A phenylalanine near the amino terminus of the human Frizzled-3 FZ domain lay between the two chains of the starting antibody Fv, touched by both.

Target sequence: HSLFSCEPITLRMCQDLPYNTTFMPNLLNHYDQQTAALAMEPFHPMVNLDCSRDFRPFLCALYAPICMEYGRVTLPCRRLCQRAYSECSKLMEMFGVPWPEDMECSRFPDCDEP

Starting Fv: VH: QVQLQESGPGLVKPSETLSLTCTVSGFSMKNTLLHWVRQAPGKGLEWLGVINYAGQYKYNTPFTSRLTISVDTSKNQFSLKLSSVTAADTAVYYCARDRMFLFDHWGQGTLVTVSS VL: EIVLTQSPDFQSVTPKEKVTITCRASQSVGYMLHWYQQKPDQSPKLLIKHADVLESGIPSRFSGSGSGTDFTLTINSLEAEDAATYYCQQFSQPLYTFGQGTKLEIK

Backbone model:
């Protein structure tokens, strides 16, 4: 696919979302969905055990961003990240999965209305 | 440490092709997008185009017919060719690294003058 | 395509004062609005990313705010070294756009 073209989501964790197309590179700079899928593998236990209702939406906002034709790019809000982190951090420690630096919640905007 | 360095001729004749190279170090090209941005003397910044390590690209609309960006990962380089130049193409040309759709590192810039 | 319009084009400023620069987008860019500083004869430098996130190593006197179409860069207590031209930049796939620039000079 060409750069920034909308393509169908093939990431297994992101198949059952309100949207079905994404673009690459994603917000974590993965070149294609195959590379993104490999990077997502460590998070399967947290998604499968459902430590947070916000975890899969947060991951998919980064790994498989919604593609809107000539549209703005949506970032996850800092609060979504913070809830996902706080609710899943214990399980992530149990599986030896570090929270990636690129997913640090301070990197995302405060989406409270200014 | 992340570095980008532009190189190429500083003087180009009208109607000829402007050709520049950016050499990068301190990061993997696989994890970024690479851009050319220019700035005419006394003017603002103008985005030209973007390329990834696999050679996929997008060009700003006014330049689609004249601009070619290419990449050579074995040399840690990407390049710019702008054909059929005029005096309006006189500018400082910057290469820049993009992560999350913004420019986090820039080269020092190189002035290219289009003159007879 | 999205046009970014900055205000003012030029401002003469006094050290230690609060300075506010605006950037208006012709249509919503969400939070994909970034600010750069370019000192005379230098390359641009990233200051603020994603509207309000301060880049590492940038002094805390700089802050950003806004979303959608209206964005603000604030320098809370201006220093002489802050004399520069400031640019906003957005990404709305697949295009990158800069504002026209705001030049700050010391009185």
């Amino acid at each position: 696919h060409s750069l920034f073209s909308c393509e169908p989501i093939t990431l297994r964790m992101c198949q059952d979302l309100p949207y079905n197309t994404t673009f690459m590179p994603n917000l974590l700079n993965h070149y294609d969905q195959q590379t993104a899928a490999l990077a997502m593998e460590p998070f399967h236990p947290m998604v499968n055990l459902d430590c947070s209702r916000d975890f899969r939406p947060f991951l998919c906002a980064l790994y498989a961003p919604i593609c809107m034709e000539y549209g703005r790019v949506t970032l996850p809000c800092r609060r979504l990240c913070q809830r996902a982190y706080s609710e899943c951090s214990k399980l992530m420690e149990m599986f030896g999965v570090p929270w990636p630096e690129d997913m640090e919640c301070s990197r995302f905007p405060d989406c409270d209305e200014p | 440490q992340v570095q980008l360095q532009e190189s190429g001729p500083g003087l180009v004749k009208p109607s000829e092709t402007l050709s520049l190279t950016c050499t990068v170090s301190g990061f993997s090209m696989k994890n970024t997008l690479l851009h050319w941005v220019r700035q005419a003397p006394g003017k603002g910044l103008e985005w030209l185009g973007v390329i990834n390590y696999a050679g996929q690209y997008k060009y700003n609309t006014p330049f689609t017919s004249r601009l070619t960006i290419s990449v050579d990962t074995s040399k840690n380089q990407f390049s710019l060719k702008l054909s059929s130049v005029t005096a309006a193409d006189t500018a400082v040309y910057y290469c820049a690294r993009d992560r999350m759709f913004l420019f986090d590192h820039w080269g020092q810039g190189t002035l290219v003058t289009v003159s007879s | 395509e999205i046009v970014l319009t900055q205000s003012p084009d030029f401002q003469s400023v006094t050290p230690k004062e609060k300075v506010t620069i605006t950037c208006r987008a012709s249509q919503s860019v969400g939070y994909m609005l970034h600010w750069y500083q370019q000192k005379p004869d230098q390359s641009p430098k990233l200051l603020i990313k994603h509207a309000d996130v301060l880049e590492s190593g940038i002094p805390s006197r700089f802050s950003g705010s806004g979303s959608g179409t209206d964005f603000t860069l604030t320098i809370n207590s201006l220093e002489a070294e802050d004399a520069a031209t400031y640019y906003c930049q957005q990404f709305s796939q697949p295009l990158y756009t800069f504002g026209q620039g705001t030049k700050l000079e010391i009185k």

None of these antibodies was made or assayed, so every structure and binding effect is a prediction. Binder residues carry HC (heavy chain) or LC (light chain), numbered sequentially along each chain; unprefixed residues, such as that phenylalanine, Phe4, are the target's. The starting Fv served as the initial working design.

The first design was HC Tyr57→Met/LC His50→Trp. The tyrosine had grazed Leu3, and the histidine had rested on Leu75. The pair badly hurt predicted binding and was dropped. No reliable pose emerged, so neither substitution could be singled out.

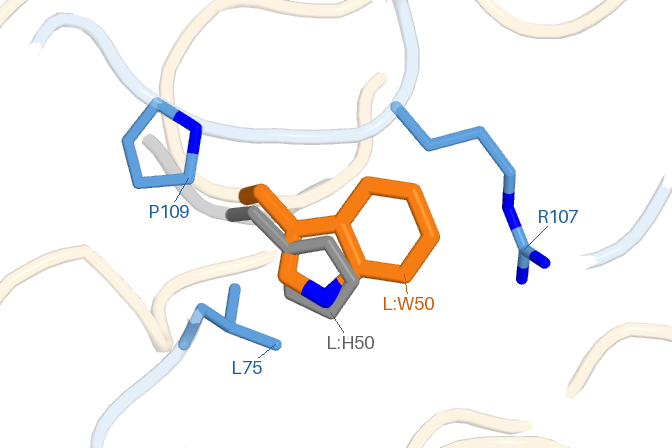
LC His50→Trp near Leu75, Arg107 and Pro109, with the old side chain gray, the new one orange and target residues blue. In every panel, a dashed line is a polar contact in that particular model; the text follows the consensus of the predictions, so the two can differ.

LC Tyr31→Leu/LC Phe91→Leu replaced two aromatic rings, the first lying against Pro109 and Cys111, the second against Phe4 and Val73. This variant was predicted to be a far weaker binder. It could not be placed confidently; perhaps leucine covered too little surface at one or both sites.

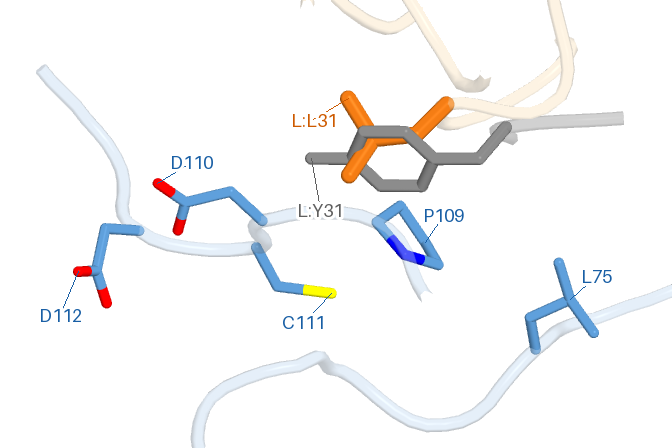
LC Tyr31→Leu near Leu75, Pro109 and Cys111.

In LC Gly30→Tyr/LC Asp52→Asn/LC Val53→Trp, the glycine had brushed Arg72 and the valine had met Arg107. The aspartate had formed a salt bridge with Arg78, touched Pro109 and hydrogen-bonded to the Asp110 backbone. Afterward, the Fv was expected to bind much more loosely. There was no trustworthy pose, though two added rings may have crowded the interface.

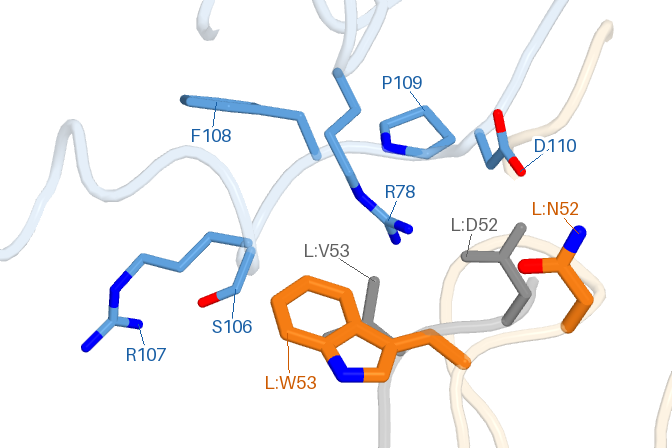
LC Asp52→Asn/LC Val53→Trp near Arg78, Arg107, Pro109 and Asp110.

HC Asn52→Phe/HC Tyr53→Ile altered residues lying against Leu3 and Tyr31, respectively. With both introduced, the Fv became a weaker binder in the model. The phenylalanine reached Leu3, Pro25 and Tyr31, and the isoleucine kept Tyr31, but LC Gln93 lost its hydrogen bond to the Phe4 backbone. Extra local packing may have cost fit elsewhere.

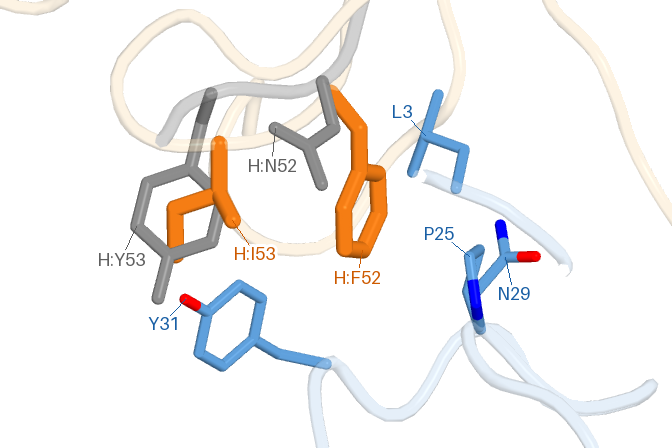
HC Asn52→Phe/HC Tyr53→Ile near Leu3, Pro25 and Tyr31.

LC Gln93→Phe removed that same glutamine, which had also leaned on Phe4 and Phe23. The Fv was predicted to bind about as before, and the working design stood. The ring kept both neighbors and added Gly71 and Val73, while its backbone hydrogen-bonded to that of Gly71. These gains plausibly just offset the lost bond to Phe4.

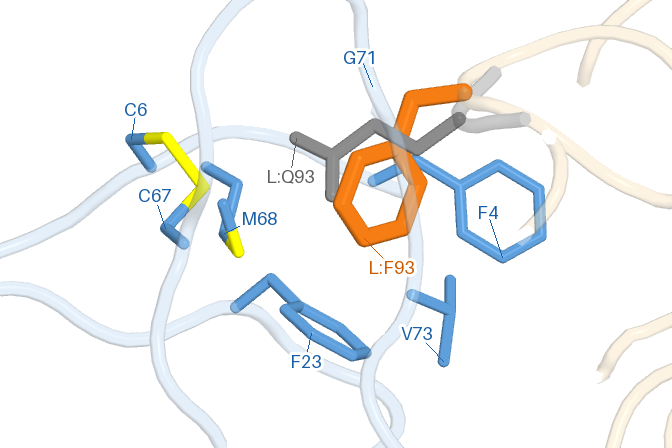
LC Gln93→Phe near Phe4, Phe23, Gly71 and Val73.

Next came HC Gln56→Ile/HC Phe101→Trp/LC Met32→Trp. The glutamine had bonded to the His1 backbone and touched Leu3; the phenylalanine had nestled among Phe4, Phe23, Pro25 and Leu27; the methionine had covered Val73 and Leu75. Computed affinity fell sharply. No dependable pose resulted, but this already occupied hydrophobic surface may have lacked room for two tryptophans.

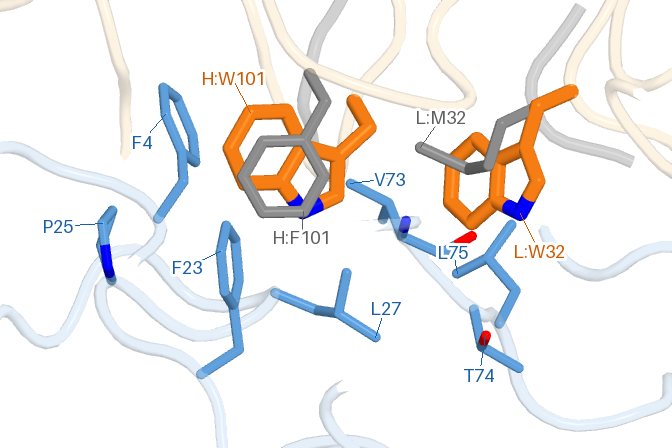
HC Phe101→Trp/LC Met32→Trp near Phe4, Phe23, Val73 and Leu75.

HC Leu33→Phe/LC His50→Trp/LC Phe91→Met changed the leucine on Phe4 and Pro25, the histidine on Leu75, and the phenylalanine on Phe4 and Val73. It greatly harmed modelled binding. The tryptophan added a bond to the Arg107 backbone, but the new phenylalanine met Leu3 and Pro25 without Phe4, and the methionine found no stable partner. HC Phe101 also lost Phe4 and Phe23, suggesting that the aromatic cluster had loosened.

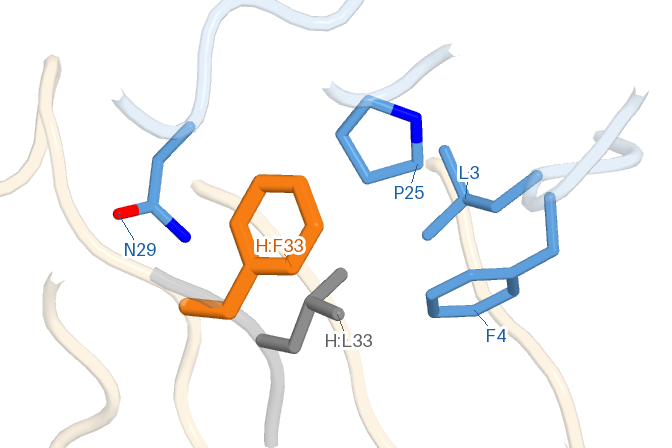
HC Leu33→Phe near Leu3, Phe4 and Pro25.

LC Asp52→His changed only the salt-bridge partner of Arg78. Against the working design, it was a weaker predicted binder. Histidine hydrogen-bonded to Arg78 and kept Pro109, but lost both the charge pairing and the bond to the Asp110 backbone. Either loss could have contributed.

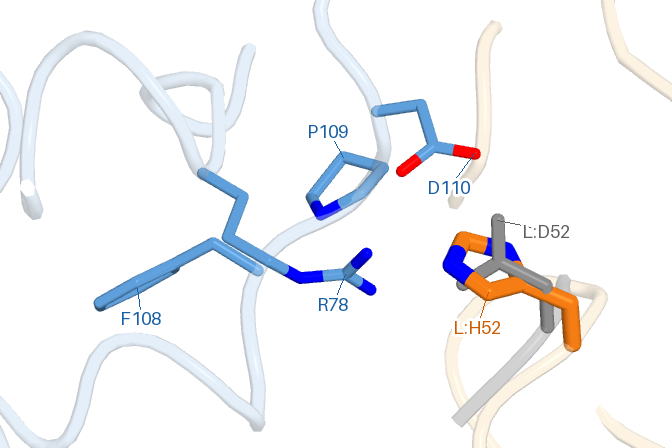
LC Asp52→His near Arg78, Pro109 and Asp110.

HC Gln56→Met/LC Asp52→His/LC Gln93→Val repeated that substitution while replacing the glutamines bonded to the His1 and Phe4 backbones. The Fv was expected to bind much as before, and nothing was carried forward. Methionine lay along His1, Ser2 and Leu3, and valine made a backbone bond with Gly71. Here histidine retained the Asp110 bond, which, like either companion substitution, might have compensated.

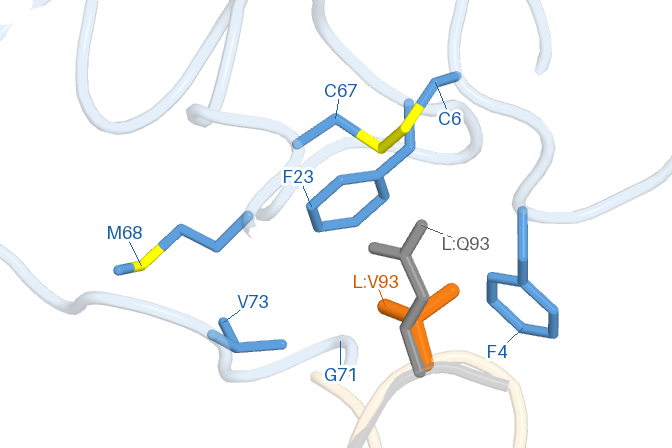
LC Gln93→Val near Phe4, Phe23 and Gly71.

HC Met100→Leu replaced a residue that had touched Leu27 and hydrogen-bonded through its backbone to Asn29. The Fv became a weaker binder in the prediction. Leucine contacted Arg107 instead, and LC Tyr31 lost Pro109 and Cys111. A branched side chain may have fitted less readily than flexible methionine.

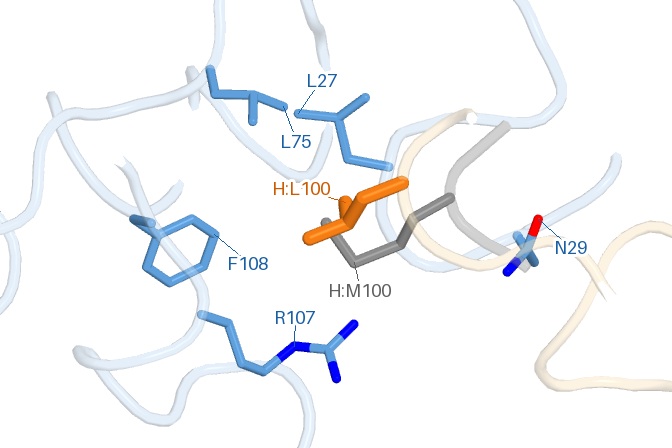
HC Met100→Leu near Leu27, Asn29 and Arg107.

HC Asn52→Met/HC Gln56→Met/LC Ser28→Asp changed two neighbors of Leu3 and a serine that had skimmed Arg72. The variant was computed to bind far more loosely. It adopted a different pose, with both methionines against Pro45 and Phe95 and the aspartate unengaged. The added hydrophobic surface may have favored another patch.

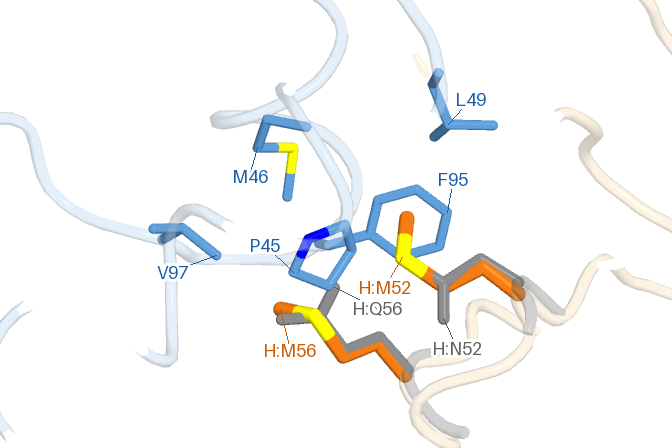
HC Asn52→Met/HC Gln56→Met near Pro45, Met46 and Phe95, with the working design overlaid on the variant's pose.

LC Pro94→Asn replaced a proline that had sat against Phe4 and Tyr70. Predicted affinity rose, and this became the working design. Asparagine touched only Phe4, but the surrounding contacts rearranged: HC Val50 and HC Lys58 gained Phe4 as HC Leu33 and HC Phe101 lost it. Releasing proline's backbone constraint may have let the loop settle better.

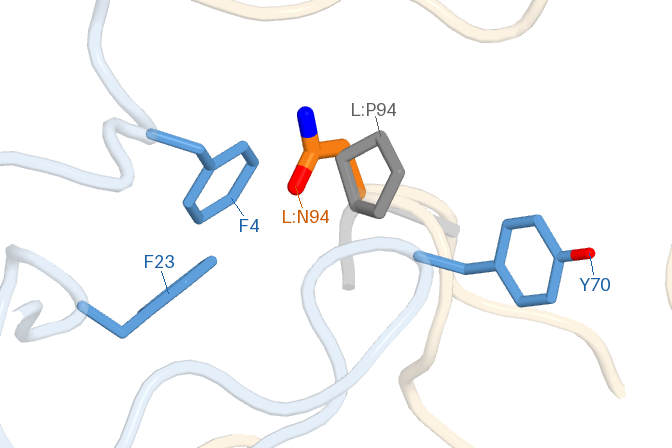
LC Pro94→Asn near Phe4, Phe23 and Tyr70.

On that background came HC Tyr53→Ser/HC Gln56→Arg/LC Asp52→Asn, replacing partners of Tyr31, Leu3 and Arg78, respectively. The combination helped predicted binding, and all three were kept. Serine made no lasting contact, arginine lay against His1 and Leu3, and asparagine held Pro109 and the Asp110 backbone bond. The Arg78 salt bridge thus appeared dispensable here, although no single substitution could be credited.

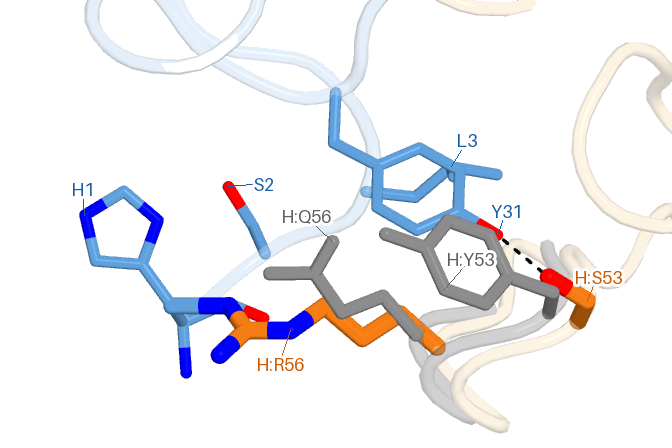
HC Tyr53→Ser/HC Gln56→Arg near His1, Leu3 and Tyr31.

In HC Ala54→Val/LC Val53→Ala, the old alanine had scarcely reached Tyr31, while the old valine had pressed on Arg107, Phe108 and Pro109. The variant was a slightly stronger predicted binder and became the working design. The new valine settled on Tyr31, whereas the new alanine only grazed its surroundings. Added packing, relieved crowding or both could have explained the small gain.

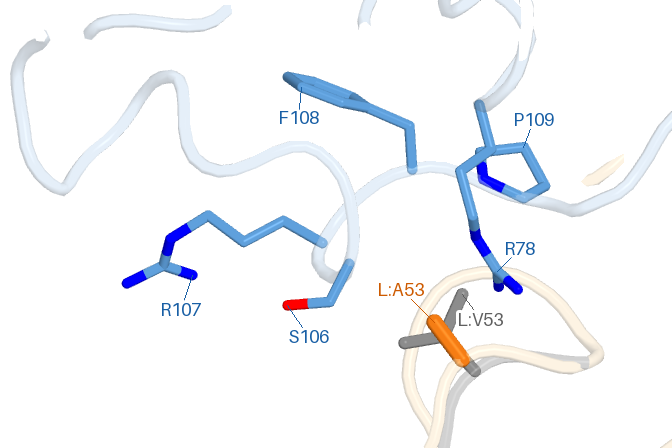
LC Val53→Ala near Arg107, Phe108 and Pro109.

HC Arg56→Gln/LC Asn52→Asp restored two starting residues, removing the arginine on His1 and Leu3 and the asparagine on Pro109 and Asp110. The Fv was then expected to bind more loosely, so the reversal was dropped. The His1 backbone bond and Arg78 salt bridge returned, but HC Val54, HC Met100 and HC Phe101 lost Tyr31, Phe108 and Val73, respectively. Polar contacts carry a cost in displaced water, and these may not have repaid the lost packing.

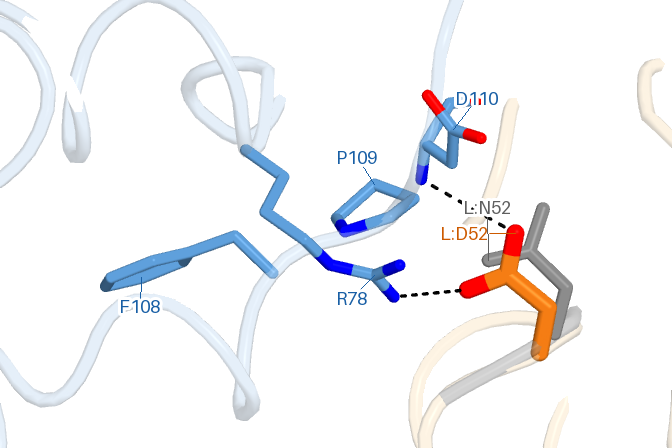
LC Asn52→Asp near Arg78, Pro109 and Asp110.

LC Asn94→Tyr enlarged a residue resting on Phe4. In the model, the Fv became neither appreciably tighter nor weaker, and asparagine stayed. Tyrosine added Phe23 and Gly71 without evident benefit, consistent with the absence of proline mattering more than side-chain size.

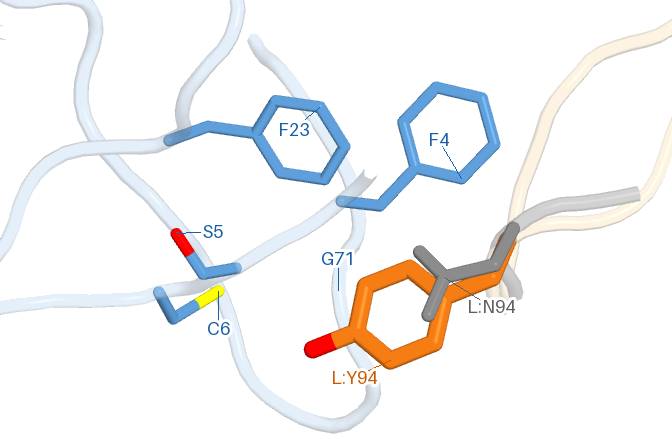
LC Asn94→Tyr near Phe4, Phe23 and Gly71.

HC Val50→Trp/HC Val54→Leu replaced one valine on Leu3 and Phe4 and another on Tyr31. The variant was predicted to bind much more loosely and was discarded. Leucine kept Tyr31, but tryptophan had no consistent contact, and HC Asn52 and HC Arg56 both lost Leu3. The large ring may have displaced the target's amino terminus, though it was never tried alone.

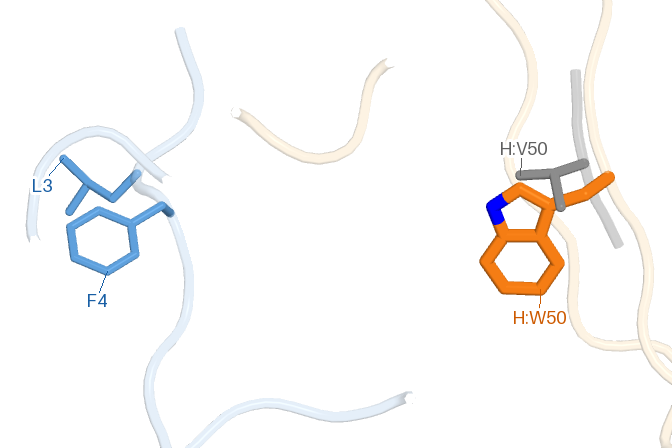
HC Val50→Trp near Leu3 and Phe4.

The best design overall carried HC Tyr53→Ser/HC Ala54→Val/HC Gln56→Arg/LC Asp52→Asn/LC Val53→Ala/LC Pro94→Asn. It had a confidently modelled interface and was predicted to bind far better than the starting Fv.

Final Fv: VH: QVQLQESGPGLVKPSETLSLTCTVSGFSMKNTLLHWVRQAPGKGLEWLGVINSVGRYKYNTPFTSRLTISVDTSKNQFSLKLSSVTAADTAVYYCARDRMFLFDHWGQGTLVTVSS VL: EIVLTQSPDFQSVTPKEKVTITCRASQSVGYMLHWYQQKPDQSPKLLIKHANALESGIPSRFSGSGSGTDFTLTINSLEAEDAATYYCQQFSQNLYTFGQGTKLEIK

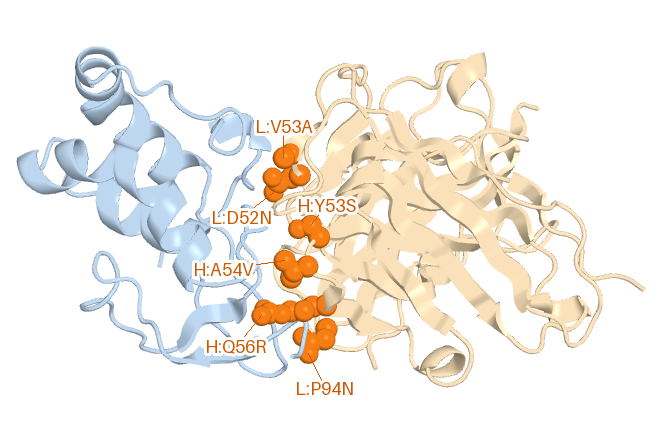
The whole final complex, with the target pale blue, the binder pale orange and side chains that differ from the start as orange spheres.

Taken together, the predictions favored a close hydrophobic fit around Leu3, Phe4, Phe23 and Pro25, supplied by aromatic HC Phe101 and LC Phe91 and aliphatic HC Leu33 and HC Val50. LC Tyr31, LC Met32 and LC His50 covered the stretch formed by Val73, Leu75 and Pro109. Single substitutions favored methionine over leucine at HC 100 and asparagine over proline at LC 94, where tyrosine served about equally well; LC 93 accepted glutamine or phenylalanine.

Other preferences rested on paired changes: long HC Arg56 along His1 and Leu3 with neutral LC Asn52 bonded to the Asp110 backbone, and, slightly, HC Val54 on Tyr31 with small LC Ala53. The predictions argued against trading away the central aromatic rings or adding bulk around them. Every design that introduced tryptophan fared far worse, although always alongside other substitutions, and neither extra contacts nor a restored salt bridge guaranteed tighter predicted binding.